# A nanobody against the helix and strand edge of an acylphosphatase

The surface at issue on this acylphosphatase from Rhodobacterales consists of a helix and the neighboring strands of a β-sheet. It offers a nanobody charged side chains along the helix, a small nonpolar patch, and strand backbone capable of hydrogen bonding.

Target sequence: MTTVAMKARVTGRVQGVAFRTWARAEALRHGLTGWVRNEPDGSVRALLMGPSDSVADMVRHMGRGPGAASVKDVLTERTDPDPGISGFSITG

Starting nanobody sequence: QVQLVESGGGLVQAGGSLRLSCAVSGRTSSIQEVGWFRQAPGKEREFVAGISWSSGSPYVADSAKGRFTISRDNAKNSVYLQMDSLKPEDTALYYCAAGVVGSRLGLKSDRAYLYWGQGTQVTVSS

Co-folded model of the target and the binder:
């Protein structure tokens, strides 16, 4: 199994709509580690680590988000996996 | 897994043409974009051309504009890079890559692409 890490930036109406709690639940269901946080500019950022297909599925799900969200874009950037991170947490 | 296999590289004289192929297999339903990158010895990998997997909308880097054309064959799950008017500066290892997000700001960055092929060598002699 190849572990990859992707940073994601999600834009649109994505704060105040339970996006982070939804994202954590979805990431854990896919066996991913990482984090999700709100940013001051209104976006949500995440680090997604795990098998490449699980990361790909999570990115696709983030394009829809929870029912209250209105996602405009999901922008991704591959990065090196961070072995110091376990679980999936809301950091901001 | 998604697998990408490049073919069609080789040696060609300046001014000549080559057509590169990228066969895409595996979990292709997750793919949104396919792109071509190249890396010359001692240089960083650079974007050449990309195409939307669903719509077939192409995008070509400025350095290749007017000389290279990217296209897709839906039936064969393949993407092609037609390279015309080749120059010695086009000599490089050419990579096919696939991304799982739409064709927005990250299309040109190799870090936006999750899956990568092994590459096919193109050598343009003067």
């Amino acid at each position: 199994m190849t572990t990859v890490a992707m940073k994601a930036r999600v834009t649109g109406r994505v704060q105040g709509v339970a996006f982070r709690t939804w994202a954590r639940a979805e990431a854990l269901r896919h066996g991913l580690t990482g984090w999700v946080r709100n940013e001051p500019d209104g976006s949500v950022r995440a680090l997604l680590m795990g098998p490449s297909d699980s990361v790909a599925d999570m990115v696709r799900h983030m394009g829809r988000g929870p029912g209250a969200a209105s996602v405009k874009d999901v922008l991704t950037e591959r990065t090196d996996p961070d072995p110091g991170i376990s679980g999936f947490s809301i950091t901001g | 897994q998604v697998q990408l296999v490049e073919s069609g590289g080789g040696l060609v004289q300046a001014g000549g043409s080559l057509r590169l192929s990228c066969a895409v297999s595996g979990r292709t339903s997750s793919i949104q974009e396919v792109g071509w990158f190249r890396q010359a010895p001692g240089k960083e990998r650079e974007f050449v051309a990309g195409i939307s997997w669903s719509s077939g909308s192409p995008y070509v880097a400025d350095s290749a504009k007017g000389r290279f054309t990217i296209s897709r064959d839906n039936a064969k799950n393949s993407v092609y890079l037609q390279m015309d008017s080749l120059k010695p500066e086009d000599t490089a290892l050419y990579y096919c890559a696939a991304g799982v997000v739409g064709s927005r700001l990250g299309l040109k960055s190799d870090r936006a692409y999750l899956y990568w092929g092994q590459g096919t060598q193109v050598t343009v002699s003067s």

All complexes described here are computed models, and every outcome is a prediction drawn from them, not a measurement. Each mutant is compared with the template, the best design so far. Numbering runs sequentially along each chain and follows no antibody convention. Target residues are labeled as such; all others belong to the nanobody, whose mutations fall in the binding loops CDR1 and CDR3.

## 1. V101I + R111D

V101I + R111D is predicted to impair binding. The mutations enlarge a nonpolar side chain and reverse a charge in CDR3. Neither the starting nanobody nor the mutant is placed reliably on the target, so contacts offer no explanation.

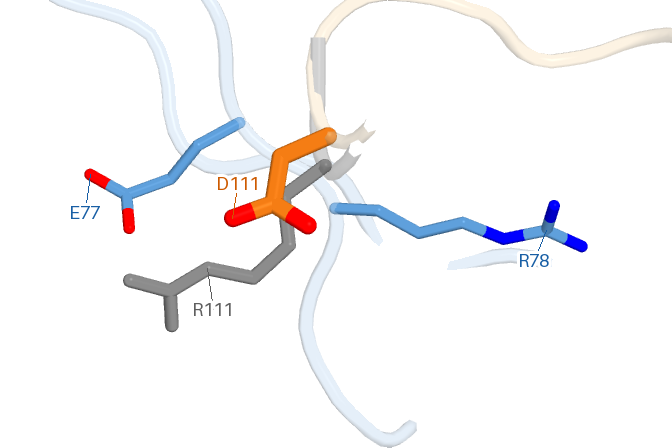
R111D is shown with target E77 and R78, with the old side chain gray, the new one orange and target residues blue. Each close-up shows one of several predicted models, with close polar atoms joined by dashes; only those that persist from model to model count as bonds in the text.

## 2. R27K + R104S + Y115Q

R27K + R104S + Y115Q ranks worse than the starting template. CDR1 keeps its positive charge, while CDR3 gives up a charge and an aromatic ring. The binding geometry remains too uncertain to interpret.

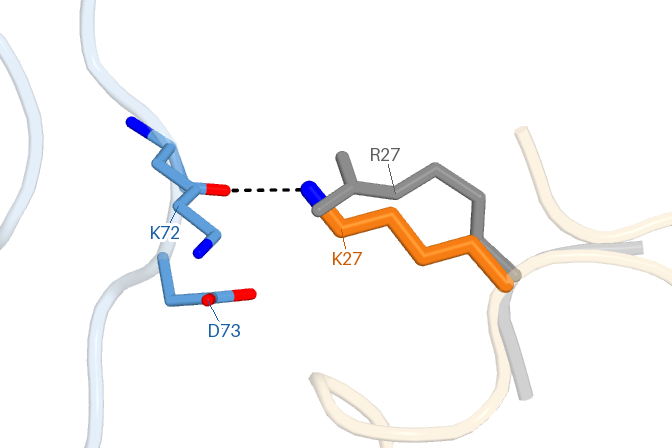
R27K is shown with target K72 and D73, the old binder superimposed on the new pose.

## 3. V100W + R111E

The CDR3 pair V100W + R111E is predicted to be deleterious. An acid again replaces R111, this time alongside a bulky tryptophan. Without a dependable model of the complex, the cause stays open.

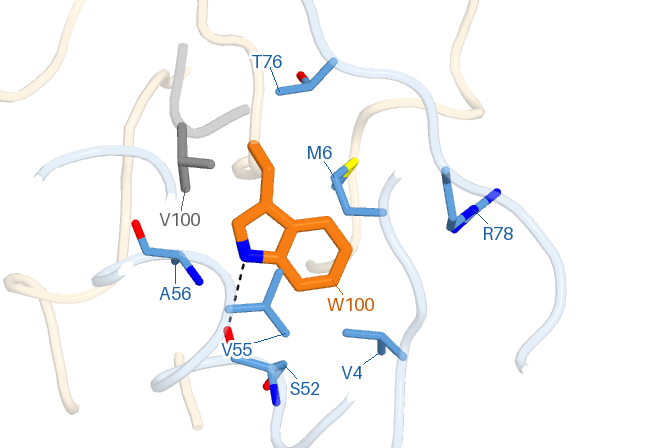
V100W is shown with target V4, M6, S52, V55, A56, T76 and R78.

## 4. A112Q

A112Q is predicted to be beneficial and becomes the template. The nanobody now takes a definable position, with Q112 in CDR3 grazing target T76. The gain belongs to this single mutation, although so marginal a contact hardly explains it.

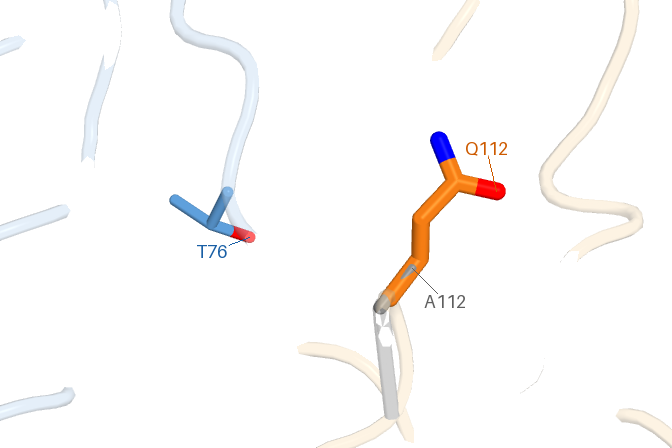
A112Q is shown with target T76.

## 5. S29F + G102S

S29F + G102S ranks better and is carried forward. In CDR1, F29 brushes target R60, where serine had no consistent partner. Position 102 in CDR3 makes no lasting contact before or after, and target S52 loses both a hydrogen bond from Q1 and packing from Y115. These changes do not account for the improvement.

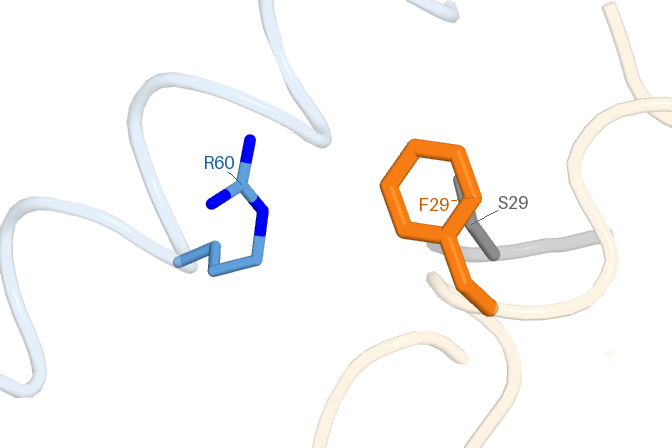
S29F is shown with target R60.

## 6. V100Y + Y115N

V100Y + Y115N is predicted to be severely damaging. In the template, V100 rests against target A56 and V59, and Y115 hydrogen bonds to target D53; the mutant cannot be placed with confidence. Tyrosine may be too large for the valine's site on the helix, or asparagine too short to replace Y115.

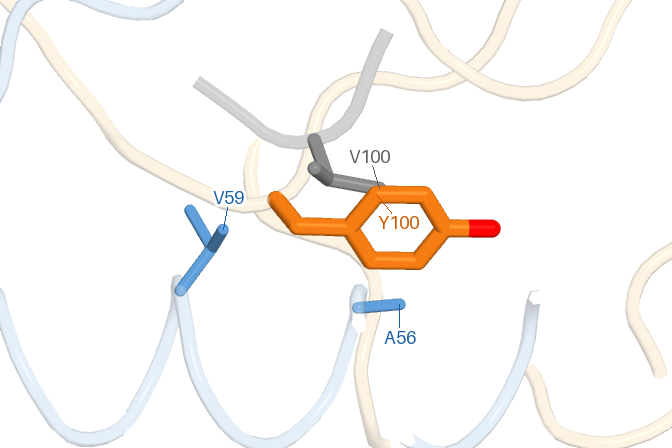
V100Y is shown with target A56 and V59.

## 7. V101Q + Y113I + L114F

V101Q + Y113I + L114F ranks far worse, and no reliable binding geometry survives. The template's L114 lies against target V4, M6 and A56, whereas V101 only skims target V59, V74 and T76, and Y113 skims target R78. A rigid ring may fit the nonpolar patch less well than leucine, but any of the three mutations could be responsible.

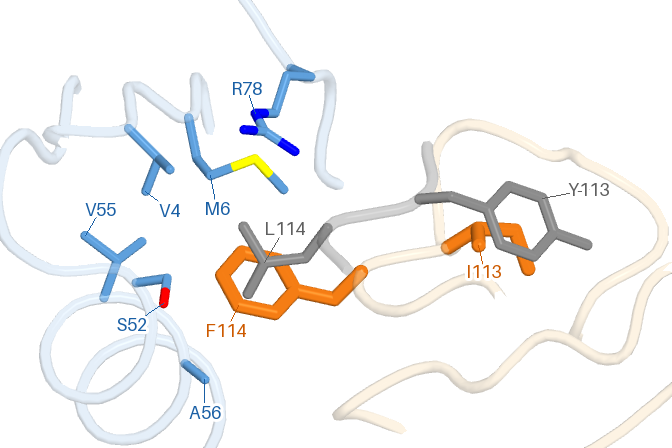
L114F and Y113I are shown with target V4, M6, S52, V55, A56 and R78.

## 8. V101L + R111K

V101L + R111K is predicted to destabilize the complex. The nanobody shifts, and L101 presses against target V59, R60 and V74, where valine made only light contacts. R111 had lain along target E77 and bonded to the backbone of target R78; K111 bonds to target T76 instead.

V100 and L114 gain packing, but L114 leaves target V4 and Y115 loses its bond to target D53. Additional nonpolar contact apparently fails to compensate for the displaced loop.

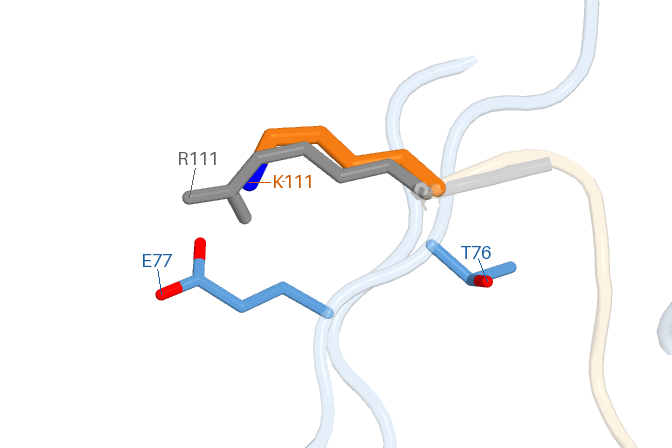
R111K is shown with target T76 and E77, the old binder superimposed on the new pose.

## 9. S103V + R111K

For S103V + R111K, the prediction is strongly impaired binding. S103 has no persistent target contact to lose, while R111 holds target E77 and R78, and the mutant's placement is uncertain. A second setback involving lysine suggests that positive charge alone is insufficient at 111, though neither mutant isolates that change.

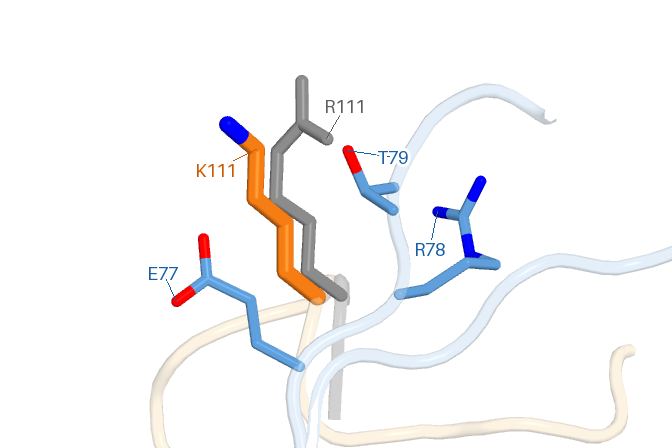
R111K is shown with target E77, R78 and T79.

## 10. V101G + L107N

V101G + L107N is predicted to be advantageous and supplies the new template. Like valine, G101 only grazes target V59, V74 and T76, and position 107 remains without a regular partner.

The new contacts appear at S102, which now packs against and hydrogen bonds to target D73 and pairs its backbone with that of target V74. Glycine, small and flexible, plausibly lets its neighbor approach the strand, although a contribution from N107 cannot be excluded.

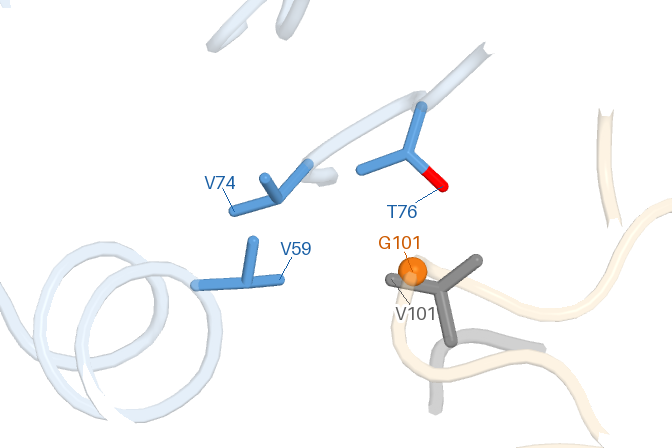
V101G is shown with target V59, V74 and T76.

## 11. G101I + Y115M

G101I + Y115M is predicted to be highly deleterious, leaving no trustworthy placement. Methionine lacks the hydroxyl and ring of Y115, which bonds to target D53 and leans on target A56. Isoleucine also restores branched bulk at 101, possibly obstructing the adjacent backbone pairing.

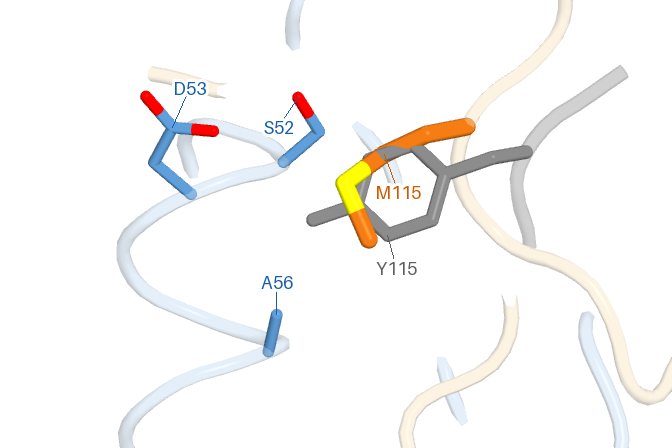
Y115M is shown with target S52, D53 and A56.

## 12. R27G + F29S

R27G + F29S is predicted to improve binding, and both mutations are kept. Removing R27 sacrifices packing against target D53 and a salt bridge with target D57, while the return to S29 reduces contact with target R60.

In exchange, S30 settles against target A56 and R60, and Y115 bonds to the backbone of target S52. Smaller residues may let CDR1 seat more favorably on the helix, even at the cost of a salt bridge.

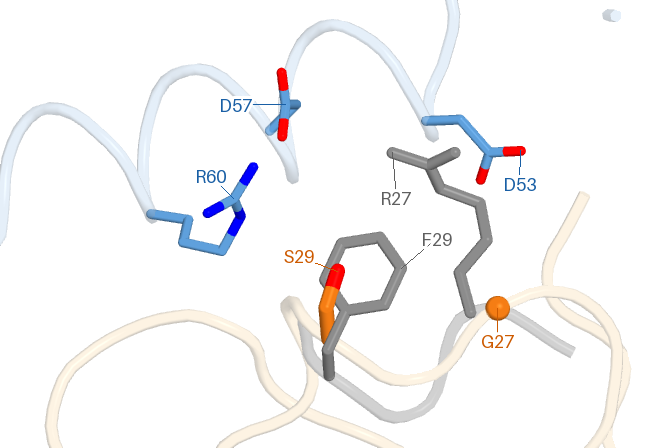
R27G and F29S are shown with target D53, D57 and R60.

## 13. G101T + D110V

G101T + D110V ranks far below the template. T101 gains a hydrogen bond to target T76, but the nanobody shifts and S102 loses its hold on target D73 and V74. Position 110 also gives up its backbone hydrogen bond to target R78. The new bond seems a poor trade for the strand pairing.

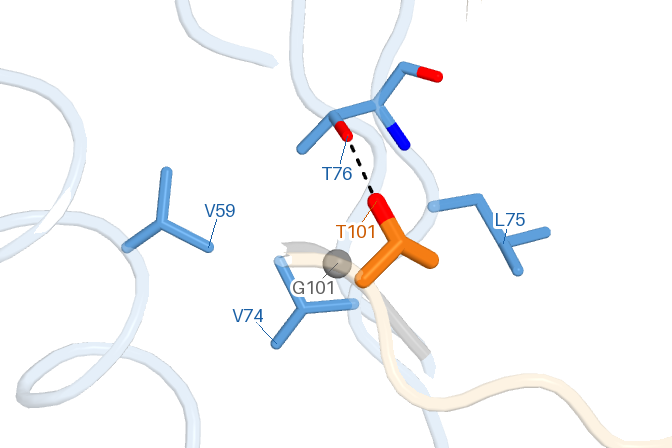
G101T is shown with target V59, V74, L75 and T76.

## 14. D110I

D110I is predicted to be neutral, and the template retains aspartate. The backbone bond to target R78 disappears with no replacement, so it appears dispensable. Tolerance of a branched nonpolar residue here points to G101T as the likelier source of damage in the preceding mutant.

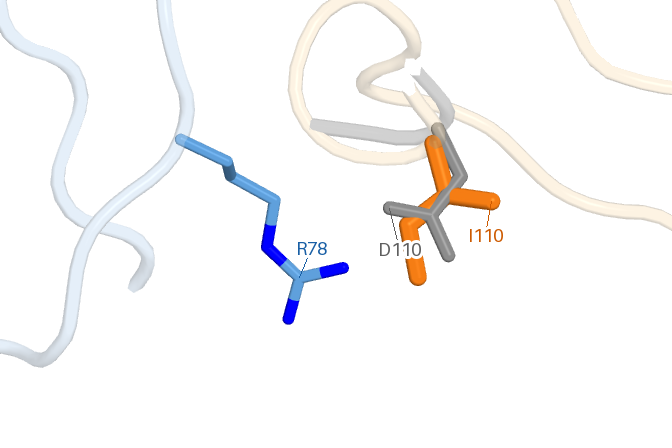
D110I is shown with target R78.

## 15. S29Y + S30E

S29Y + S30E is predicted to be damaging. Y29, like serine, makes only glancing contact with target R60. E30 still meets target A56 but brings a negative charge close to target D57, a likely source of repulsion. Hydrogen bonds also vanish between Q1 and target D53, R104 and target T76, and Y115 and target S52.

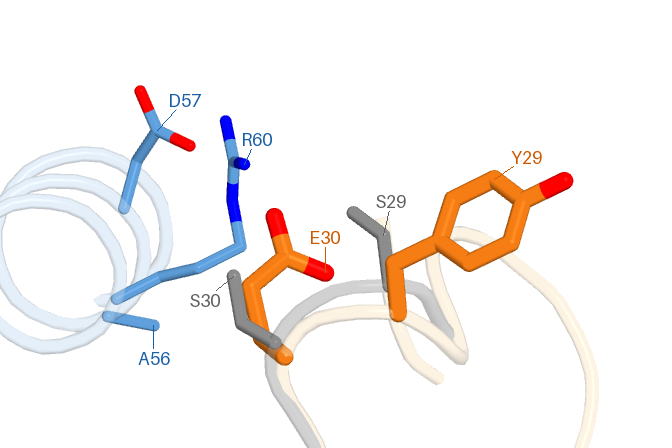
S30E and S29Y are shown with target A56, D57 and R60.

## 16. S29E + S30R + Q112E

S29E + S30R + Q112E is predicted to stabilize the complex and becomes the template. R30 keeps the serine's contact with target A56 and forms salt bridges with target D53 and D57. E29 now rests against target R60, while E112, like glutamine, only brushes target T76.

Hydrogen bonds from S102 to target D73 and from R104 to target T76 are lost. Charge complementarity with the helix probably outweighs them, consistent with the poorer result for glutamate at 30, but no mutation here is tested alone.

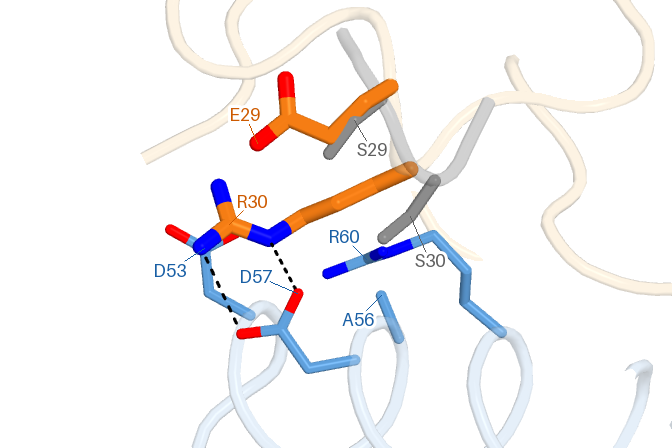
S30R and S29E are shown with target D53, A56, D57 and R60.

## 17. R30S + G101V

The double reversion R30S + G101V ranks far worse. S30 touches target A56 and hydrogen bonds to target R60, but the salt bridges are gone. V101 packs against target V74, while S102 loses its contacts with target D73 and V74. The helix and strand interactions suffer together, so their shares of the loss cannot be separated.

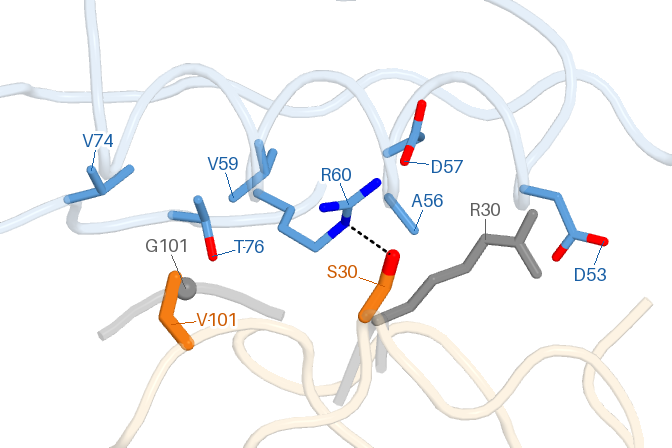
R30S and G101V are shown with target D53, A56, D57, V59, R60, V74 and T76.

## 18. V100W + S102H

V100W + S102H is predicted to impair binding greatly. W100 keeps contact with target V59 and gains a backbone bond to target T76, but leaves target A56. H102 preserves the pairing with target V74 and adds a bond to the backbone of target K72.

Farther along CDR3, L114 no longer packs against target R78, nor Y115 against target S52. The larger residues may make their local contacts at the expense of the whole loop's fit.

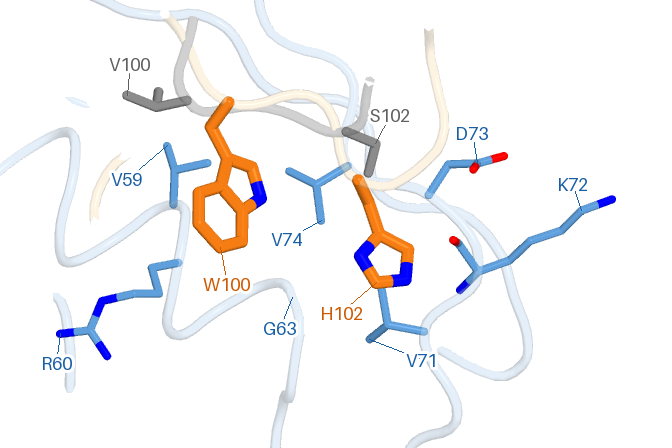
V100W and S102H are shown with target residues including V59, K72, D73 and V74.

## 19. E29Y + R30G

E29Y + R30G is predicted to be strongly destabilizing. Y29 maintains packing against target R60, but G30 merely grazes that residue and forfeits the arginine's contacts with target D53, A56 and D57. L114 and Y115 again lose their packing against target R78 and S52, respectively. The missing salt bridges are the most plausible cause, though the charge at 29 is removed too.

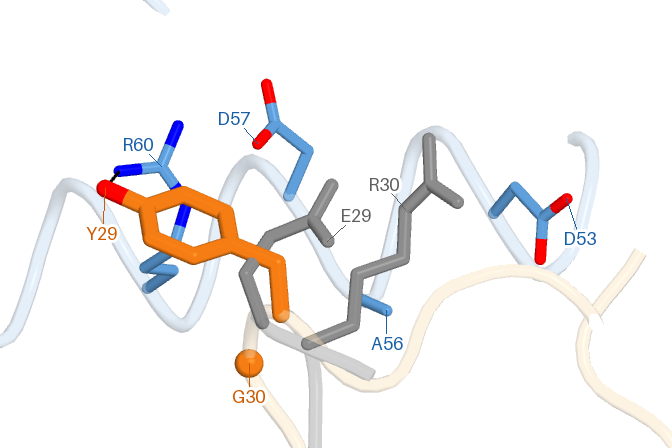
R30G and E29Y are shown with target D53, A56, D57 and R60.

## The resulting design and what the target favors

Mutant 16 is the best design overall. It carries R27G + S29E + S30R + V101G + G102S + L107N + A112E, ranks far better than the starting nanobody, and has a confidently predicted interface.

Final nanobody sequence: QVQLVESGGGLVQAGGSLRLSCAVSGGTERIQEVGWFRQAPGKEREFVAGISWSSGSPYVADSAKGRFTISRDNAKNSVYLQMDSLKPEDTALYYCAAGVGSSRLGNKSDREYLYWGQGTQVTVSS

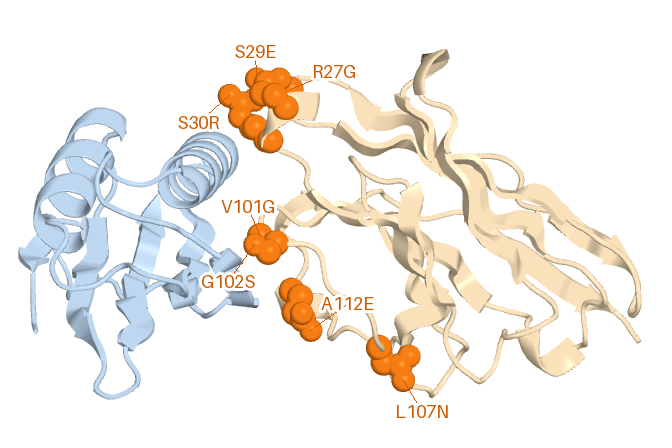
The whole final complex is shown with the target pale blue, the binder pale orange and side chains that differ from the start as orange spheres.

On the helix, the predictions favor complementary charge: arginine at 30 bridging target D53 and D57, with glutamate at 29 beside target R60. Tyrosine at 115 supplies packing and hydrogen bonds around target S52, D53 and A56, and framework Q1 also meets target D53. The nonpolar surface appears to suit moderate aliphatic side chains, with V100 against target A56 and V59 and L114 against target V4 and M6.

Along the strand, the favored designs rely on backbone pairing, S102 with target V74 and R111 with target R78, with glycine at 101 apparently making room for the first. Position 110 tolerates isoleucine.

The predictions argue against an acidic or very small residue at 30, a side chain at 101, aromatic bulk at 100 or 114, and replacement of R111 or Y115. These cautions are inferred from combined mutations. Together they suggest that an added contact is worth little if it disturbs the strand pairing or the fit against the helix.